Mutating an antibody against a BON domain protein

An arginine projecting from a helix is the landmark of this site on a BON domain-containing protein from Pirellulaceae. The binder is an antibody Fv. All structures and binding changes here are computed, not measured.

Target: MISSSMKDIRSRVVTALAASSNPRLRFIQVELDEEHENTVCLSGRVASFYQKQLAQELVRSIDSDVEVRNDLRVDDSTW

Starting design: VH: QVQLVQSGAEVKKPGASVKVSCKAFGYTFTHSIIHWVRQAPGQGLEWVGWIIPHLGYTNYAQKFQGRVTMTRDTSISTAYMELSRLRSDDTAVYYCARETPATLAFDIWGQGTMVTVSS VL: DIQMTQSPSSVSASVGDRVTIACRASESVDNMLNWYQQRPGKAPQLLIYAASTLQSGVPSRFSGSGSGTDFTLTINSLQPEDFATYYCQQSLLAPFTFGGGTKLEIK

Predicted complex (target, then binder):
């Protein structure tokens, strides 16, 4: 069950990612988990673990009670 | 081939609305951002706004706020731009262009749609 | 909004010449600066992204440089097909503003 407050949180997350000074974050896909209420799913590719962590912390700064499933893939081939 | 194909030219009267389409081919539509850029005759490029297709999130340049609406239909990989309350200075070629995280630039452009607003 | 200023607005040059075009941002855009070429009657085409990276298929006579606020596009040994209008654009933050353009004409 996806509530209107969860749709509002998703919208605020997308807005914040799109406004980030880290431009790659605007390509992150944000979904609500139909199986786990109160959960935001992040997917897509980022350039670093720092970006992956930054996206997760951004969600938590919007609502600290929201669960984050962070499925972002780090595409860093310089290891 | 990766390409964006736009709808055909439009002639409109002041006060009307126009809706331009932009269909994507050859790539995953939801992994990019679609931007709209216009160019009045003899003038430079002017950014109108963007849409993030997977959620339909939009951002518009302030001068178009309240007159432009950008939408998409992901099932047919198509973006739309609707501009309302047209006036003669909206006469321009309207382009769609994609942005991907690989370049952070507009690497593929549509062919452009001429919109002429005259009485 | 980040303002993009291009100079010159036009330049006349001959085949074989070297041309430089300047672009200045009103605040730092790091390396998020792109260059486009627009031939008459055609859509713009990406030449350079990230200030200095050539797009696939772009001839090596094109180069870009700069970071922060001041950028240049250089065309070495102009060819007949290079006579077009050139635009810079920042892609750091919306609105993704363009420079006013530089028209490169045959002398």
């Amino acid at each position: 069950m996806i509530s209107s407050s969860m749709k509002d949180i998703r919208s605020r997350v997308v807005t914040a990612l799109a406004a980030s000074s880290n431009p790659r974050l605007r390509f992150i896909q944000v979904e609500l988990d139909e199986e786990h209420e109160n959960t935001v799913c992040l997917s897509g590719r980022v350039a670093s673990f720092y970006q992956k962590q930054l996206a997760q912390e951004l969600v938590r700064s919007i609502d600290s009670d929201v669960e984050v499933r962070n499925d972002l893939r780090v595409d860093d081939s310089t290891w | 081939q990766v390409q964006l194909v736009q709808s055909g030219a439009e002639v409109k009267k002041p006060g009307a609305s126009v809706k331009v389409s932009c269909k994507a081919f050859g790539y995953t539509f939801t992994h990019s951002i679609i931007h709209w850029v216009r160019q009045a005759p003899g003038q430079g490029l002017e950014w109108v706004g963007w849409i993030i297709p997977h959620l339909g999130y939009t951002n518009y340049a302030q001068k178009f706020q309240g007159r432009v609406t950008m939408t998409r239909d992901t099932s047919i990989s198509t973006a739309y731009m609707e501009l309302s309350r047209l006036r003669s200075d909206d006469t321009a070629v309207y382009y769609c262009a994609r942005e991907t995280p690989a370049t952070l630039a507009f690497d593929i452009w549509g062919q452009g749609t001429m919109v002429t607003v005259s009485s | 909004d980040i303002q993009m200023t291009q100079s010159p607005s036009s330049v006349s040059a001959s085949v074989g010449d070297r041309v430089t075009i300047a672009c200045r941002a009103s605040e730092s855009v790091d390396n998020m600066l792109n260059w486009y070429q627009q031939r008459p009657g055609k859509a713009p085409q990406l030449l350079i992204y990230a200030a200095s990276t050539l797009q696939s298929g772009v001839p090596s006579r094109f180069s870009g440089s700069g970071s922060g606020t001041d950028f240049t596009l250089t065309i070495n040994s102009l060819q007949p097909e290079d006579f077009a209008t050139y635009y810079c654009q920042q892609s750091l933050l919306a609105p993704f503003t363009f420079g006013g353009g530089t028209k490169l004409e045959i002398k």

Numbering runs sequentially along each chain. Antibody residues are marked heavy or light, and all others belong to the target.

In the starting model, that arginine, Arg26, forms a salt bridge with heavy Glu99, hydrogen bonds to the backbones of light Ser91 and light Leu92, and rests against heavy Ile33, heavy Trp50 and light Phe96. Heavy CDR3 covers Pro23 and Phe27, while heavy CDR2 spans the helix around Val14 and the strand around Gln29. Each mutant is made from, and compared with, the best design so far.

Problem: Is the interaction with the target likely to be reinforced by heavy His31Ser?

Solution: No, it is predicted to stay much as it is. This CDR1 histidine only grazes Phe27 and Gln29, and serine still grazes Phe27, so there seems little to lose. The starting design stays.

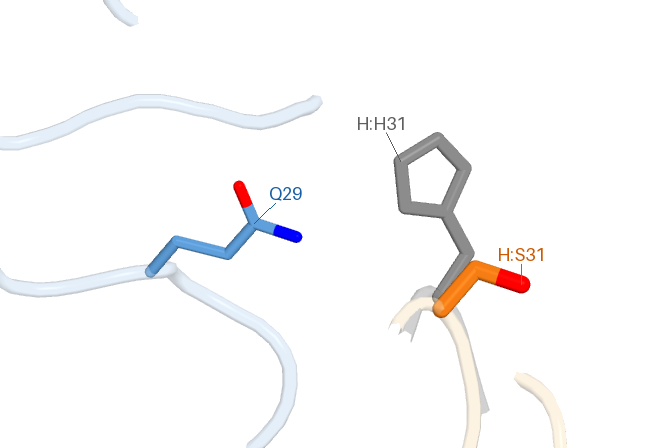
Heavy His31Ser near target Gln29, with the old side chain gray, the new one orange and the target blue. These views use one predicted model apiece and draw its polar contacts as dashes; the text follows the consensus of the predictions, so the two can differ.

Problem: If we make heavy His54Ile, do we lose affinity?

Solution: Yes, predicted affinity falls sharply. The CDR2 histidine lies against Gln29 and hydrogen bonds to the Val30 backbone. Isoleucine's side chain cannot make that bond, which may be why the mutant has no reliable modelled placement. Histidine stays.

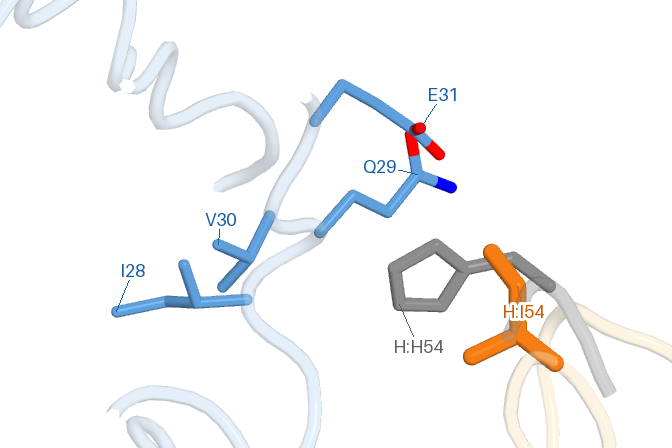
Heavy His54Ile beside target Gln29 and Val30.

Problem: Will heavy Thr100Ile with light Leu92Ile let the binder engage the target more strongly?

Solution: No, far less strongly in the prediction, and both are dropped. Heavy Thr100 only brushes Phe27, whereas light Leu92 touches Pro23 and offers its backbone to Arg26. Isoleucine branches nearer the backbone than leucine and might disturb that bond, but the mutant's structure is uncertain and either CDR3 mutation could be responsible.

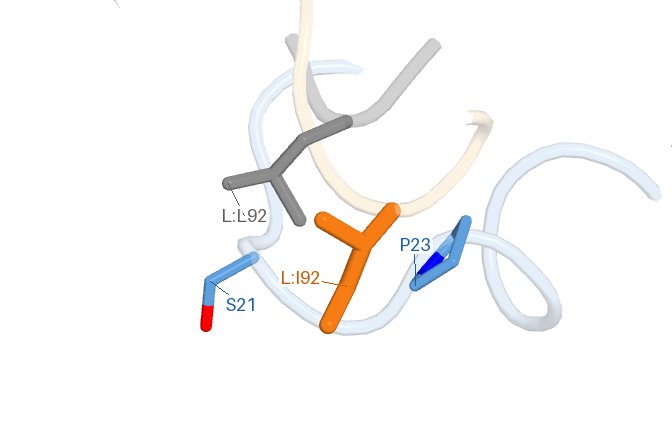
Light Leu92Ile near target Ser21 and Pro23.

Problem: Is the mutant with heavy Tyr57Phe and light Phe96Val going to bind worse?

Solution: Yes, it is expected to, so neither is kept. Heavy Tyr57, lying across Val14, Thr15 and Ala18, loses its hydroxyl, and light Phe96 loses the ring that flanks Arg26. Either loss could matter, and the modelled complex is too doubtful to show new contacts.

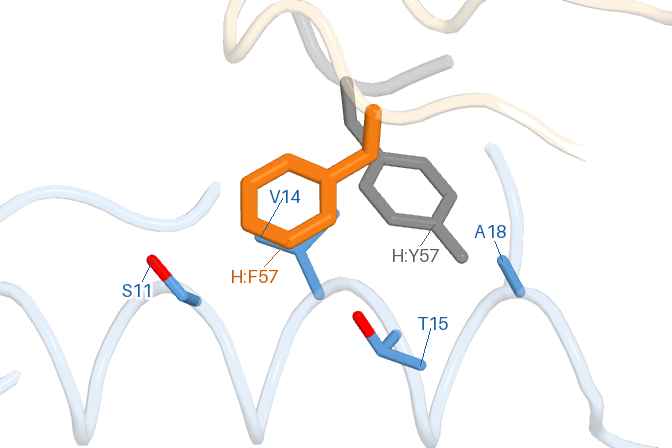
Heavy Tyr57Phe beside target Val14, Thr15 and Ala18.

Problem: Would heavy Ile52Arg with light Leu93Pro be considered affinity-maturing?

Solution: No, computed affinity stays flat. Heavy Ile52 skims Ala18 and Arg26, while arginine there leans on Phe27 and hydrogen bonds to the backbone from Arg26 to Ile28. The light proline gives up faint contact with Ala19 and Ser20. Nearby, heavy Trp50 loses its packing with Arg26, heavy Leu55 leaves Val14, and heavy Tyr57 trades Thr15 for Ser11. Gains and losses may cancel, and the pair is set aside.

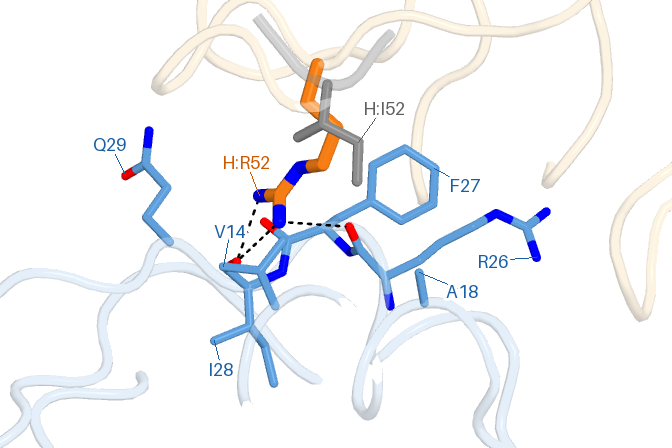
Heavy Ile52Arg near target Arg26, Phe27 and Ile28.

Problem: Is heavy His54Tyr likely to reinforce the interaction?

Solution: No, it is predicted to undermine it, and histidine remains. No dependable complex emerges. Tyrosine offers a ring for Gln29, but its hydroxyl probably reaches too far to reproduce histidine's bond to Val30.

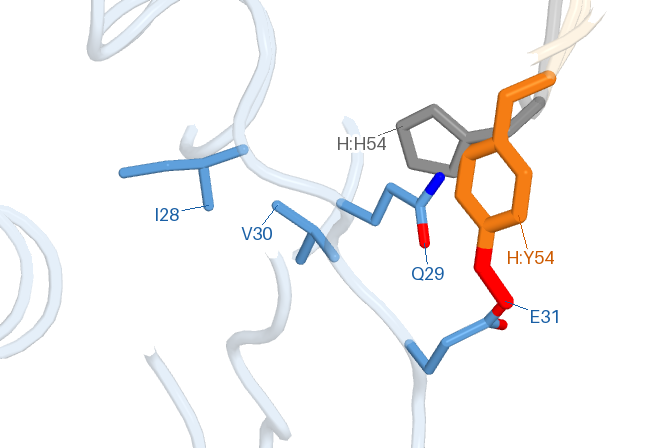
Heavy His54Tyr beside target Gln29 and Val30.

Problem: If we make heavy His31Asp and heavy Ala102Glu, do we lose affinity?

Solution: No, we gain predicted affinity, and both enter the best design so far. The aspartate grazes Phe27 and Gln29 as histidine does, and neither residue at heavy 102, in CDR3, holds a lasting contact. Both mutations add negative charge, but the contacts do not explain the gain or show which supplies it.

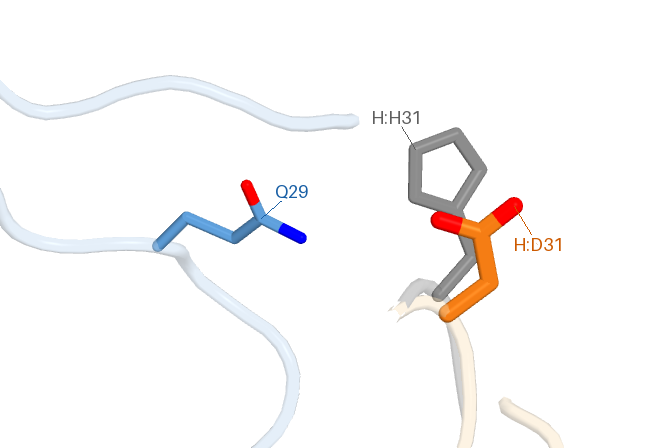
Heavy His31Asp near target Gln29.

Problem: Will heavy Leu104Gly let the binder engage more strongly?

Solution: No, modelled binding is far weaker, with no trustworthy placement. This CDR3 leucine covers the rings of Pro23 and Phe27, a nonpolar patch that glycine would presumably leave bare. Leucine stays.

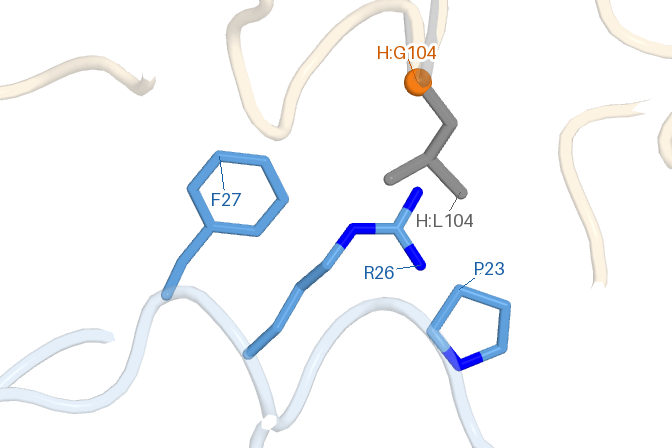
Heavy Leu104Gly, laid onto the earlier design's pose, with target Pro23, Arg26 and Phe27.

Problem: Is the mutant with heavy Thr30Ser and heavy Leu104Asp going to bind worse?

Solution: Yes, far worse by prediction, and both are discarded. Its bound structure is uncertain. Heavy Thr30 bonds to Gln29 through its backbone, as serine also could, so a charge against Pro23 and Phe27 is the likelier culprit, though the pair cannot prove it.

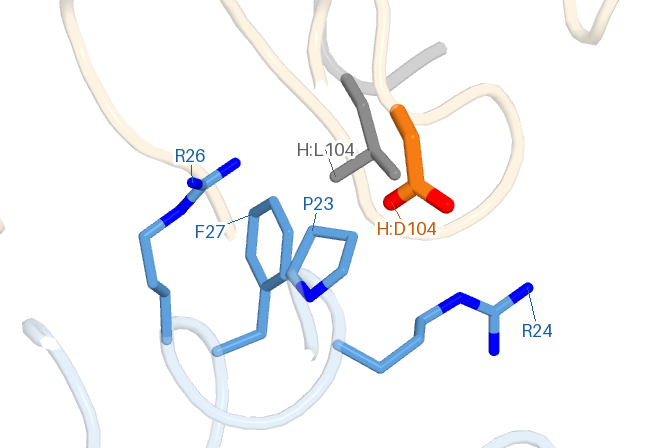
Heavy Leu104Asp near target Pro23 and Phe27.

Problem: Is light Leu93Gly worth pursuing for binding?

Solution: Yes, it is predicted to bind better and is carried forward. The CDR3 leucine only skims Ala19, Ser20 and Ser21, and glycine just reaches Arg26. Light Leu92 loses its packing with Pro23, while heavy Glu102 gains a salt bridge to Arg45. A smaller, more flexible residue may let the antibody settle differently.

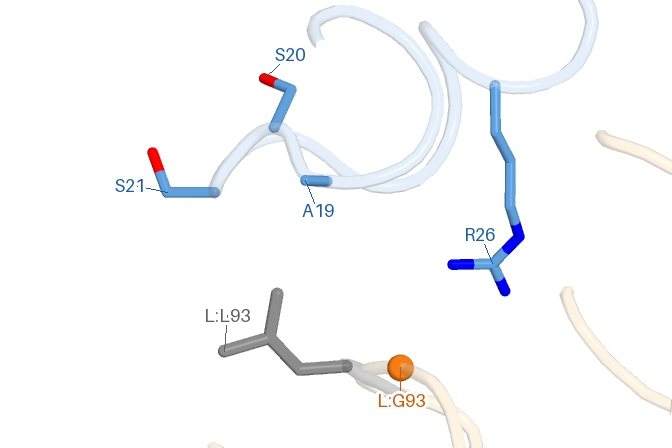
Light Leu93Gly near target Ala19, Ser20, Ser21 and Arg26.

Problem: Would heavy Pro101Gly count as affinity-maturing?

Solution: No, it severely erodes computed affinity. Glycine keeps the backbone hydrogen bond to Arg24 but loses proline's contact with Phe27 and Trp79. Heavy Glu102 meets Trp79 and gives up Arg45. Proline is retained, its ring probably supplying both nonpolar surface and loop stiffness.

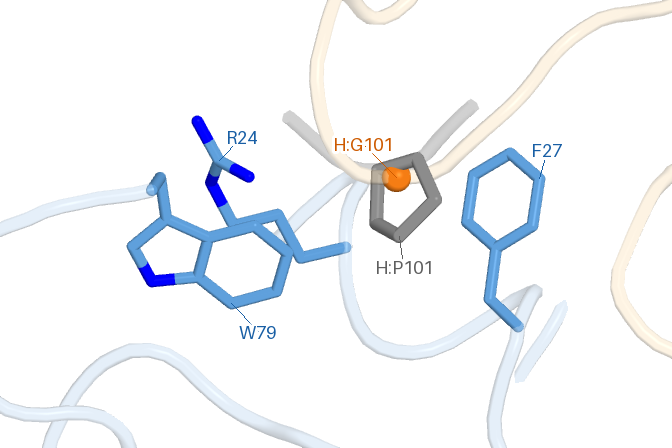
Heavy Pro101Gly with target Arg24, Phe27 and Trp79.

Problem: Is the heavy Ile33Gln mutant worth pursuing?

Solution: No, it is expected to bind far worse. The CDR1 isoleucine presses against Arg26 and Phe27. Glutamine still meets Phe27 and hydrogen bonds to the Arg26 backbone, but heavy His54 loses its bond to Val30. The new polar contact apparently cannot replace a snug hydrophobic fit, and isoleucine stays.

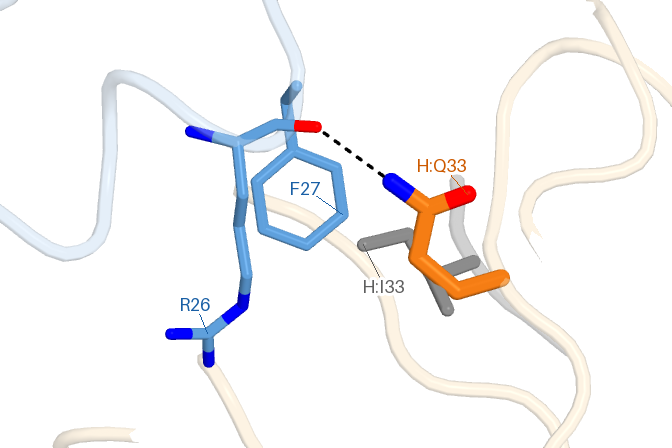
Heavy Ile33Gln beside target Arg26 and Phe27.

Problem: Is the interaction likely to be reinforced by heavy Pro101Asp?

Solution: No, it is badly undermined in the prediction, and the antibody cannot be placed with confidence. Aspartate, like glycine, lacks proline's ring, and its charge probably suits Phe27 and Trp79 poorly despite the nearby arginines. Proline stays.

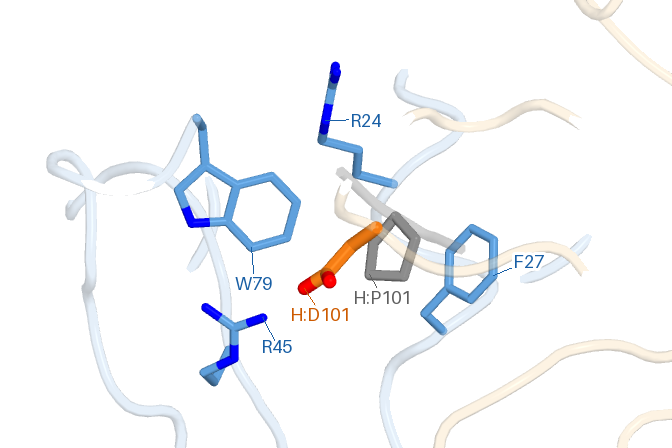
Heavy Pro101Asp, laid onto the earlier design's pose, with target Arg24, Phe27, Arg45 and Trp79.

Problem: If we make heavy Tyr57Met, do we lose affinity?

Solution: Yes, predicted affinity falls, so tyrosine is kept. Methionine maintains contact with Val14 and Thr15 but misses Ala18. A slender, flexible chain seems to cover this helix less well than a broad ring.

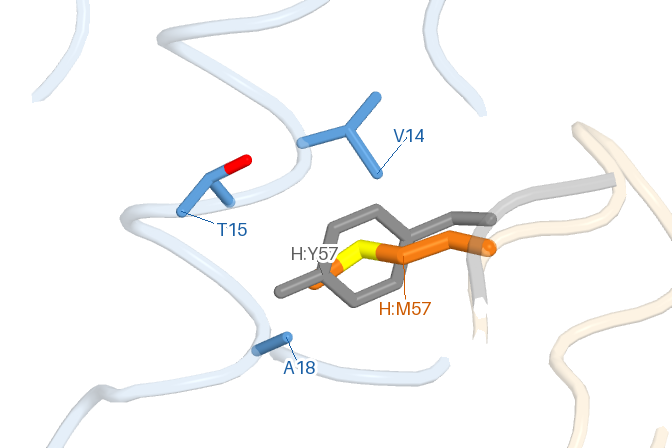
Heavy Tyr57Met beside target Val14, Thr15 and Ala18.

Problem: Will heavy Trp50Gln let the binder engage more strongly?

Solution: No, less strongly as modelled. The CDR2 tryptophan spans Ala18 and Arg26, whereas glutamine finds no stable partner on the target. A large aromatic face is good company for arginine, which may explain the cost. Tryptophan remains.

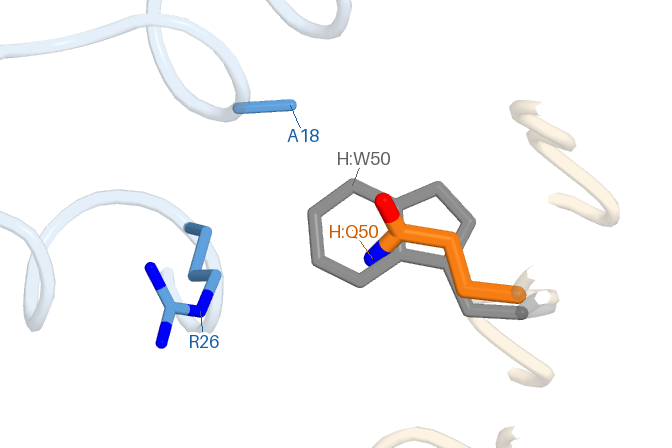
Heavy Trp50Gln near target Ala18 and Arg26.

Problem: Is the heavy Leu55Ala mutant going to bind worse?

Solution: No, it is predicted to bind far better and becomes the best design so far. Leucine lies against Arg10 and Val14, and alanine keeps only Val14. However, new hydrogen bonds join the heavy His54 backbone to Arg10 and heavy Asp31 to Gln29. Less bulk in CDR2 may let these groups approach their partners.

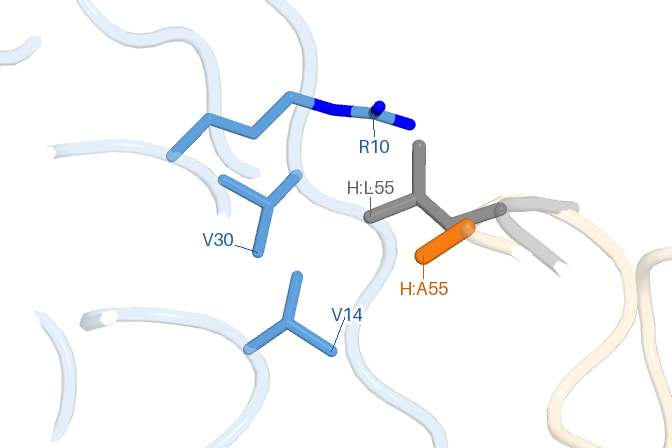
Heavy Leu55Ala with target Arg10, Val14 and Val30.

Problem: Would heavy Thr30Ile with light Ser91Arg be considered affinity-maturing?

Solution: No, the pair greatly erodes predicted affinity and is dropped. The heavy isoleucine preserves the backbone bond to Gln29 and adds packing there. The light arginine reaches Pro23 but puts positive charge beside Arg26, which loses its bonds to the backbone at light 91 and 92. Repulsion and crowding are plausible causes, though neither mutation is tested alone.

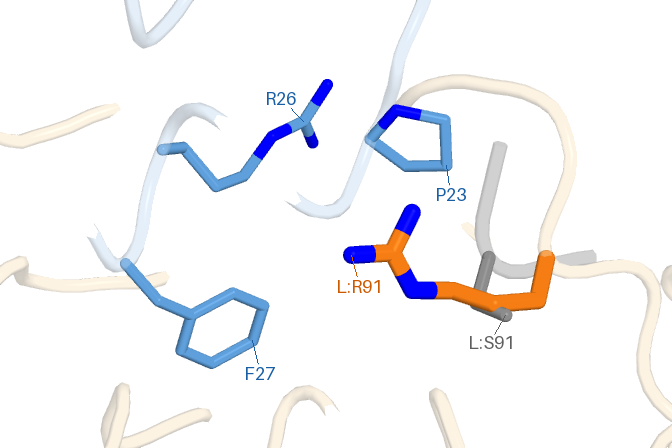
Light Ser91Arg near target Pro23, Arg26 and Phe27.

Problem: Is the mutant with heavy Tyr57Asn and heavy Glu102Arg worth pursuing?

Solution: Not for binding, which is computed to be about unchanged, so neither is adopted. Asparagine keeps Val14, loses Ala18 and hydrogen bonds to Ser11 and Thr15, perhaps making up for the missing ring. The arginine, like glutamate, only brushes Arg24, and also skims Trp79. Heavy Ile52 gains contact with Val14, while heavy Asp31 loses its bond to Gln29 and heavy Trp50 its packing with Arg26.

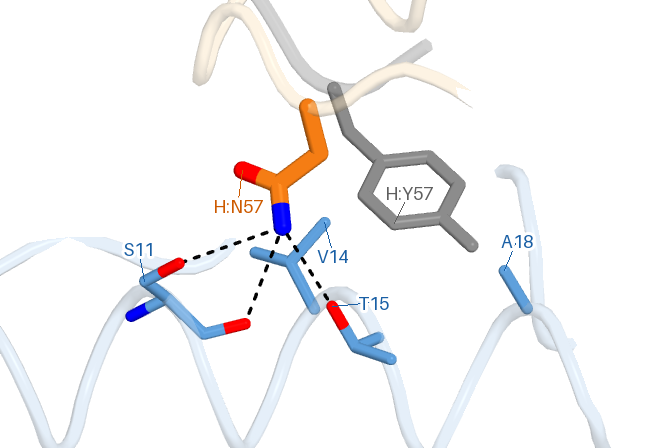
Heavy Tyr57Asn beside target Ser11, Val14, Thr15 and Ala18.

The best design overall carries heavy His31Asp, heavy Leu55Ala, heavy Ala102Glu and light Leu93Gly. Its interface is confidently modelled, and it is predicted to bind far better than the start.

Final design: VH: QVQLVQSGAEVKKPGASVKVSCKAFGYTFTDSIIHWVRQAPGQGLEWVGWIIPHAGYTNYAQKFQGRVTMTRDTSISTAYMELSRLRSDDTAVYYCARETPETLAFDIWGQGTMVTVSS VL: DIQMTQSPSSVSASVGDRVTIACRASESVDNMLNWYQQRPGKAPQLLIYAASTLQSGVPSRFSGSGSGTDFTLTINSLQPEDFATYYCQQSLGAPFTFGGGTKLEIK

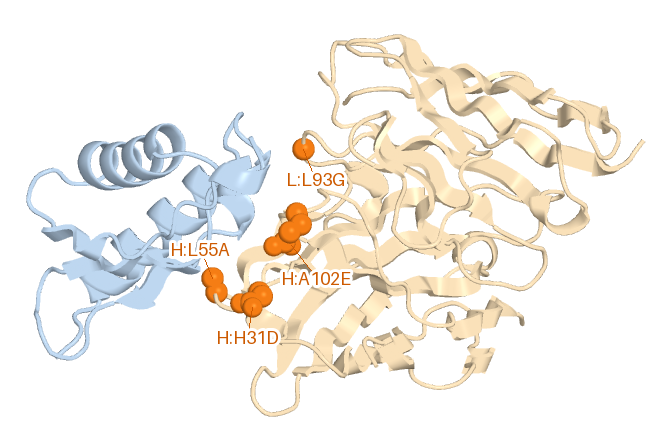
The final complex, with the target pale blue, the binder pale orange and side chains that differ from the start as orange spheres.

The predictions favor a binder that encloses Arg26, with an acid at heavy 99, aromatic rings at heavy 50 and light 96, and accessible backbone at light 91 and 92. Around Phe27 and Pro23 they favor shaped, nonpolar side chains: heavy Ile33, heavy Pro101 and heavy Leu104. Along the strand and neighboring helix they prefer histidine at heavy 54, a small alanine at heavy 55, and tyrosine at heavy 57, where a hydrogen-bonding asparagine may also serve. At the rim they favor glycine at light 93 and, tested as a pair, acids at heavy 31 and 102.

The same predictions advise against glycine or polar side chains on the Phe27 patch, against giving up the histidine's bond to Val30, and against stripping aromatic cover from Arg26 or crowding it with another positive charge.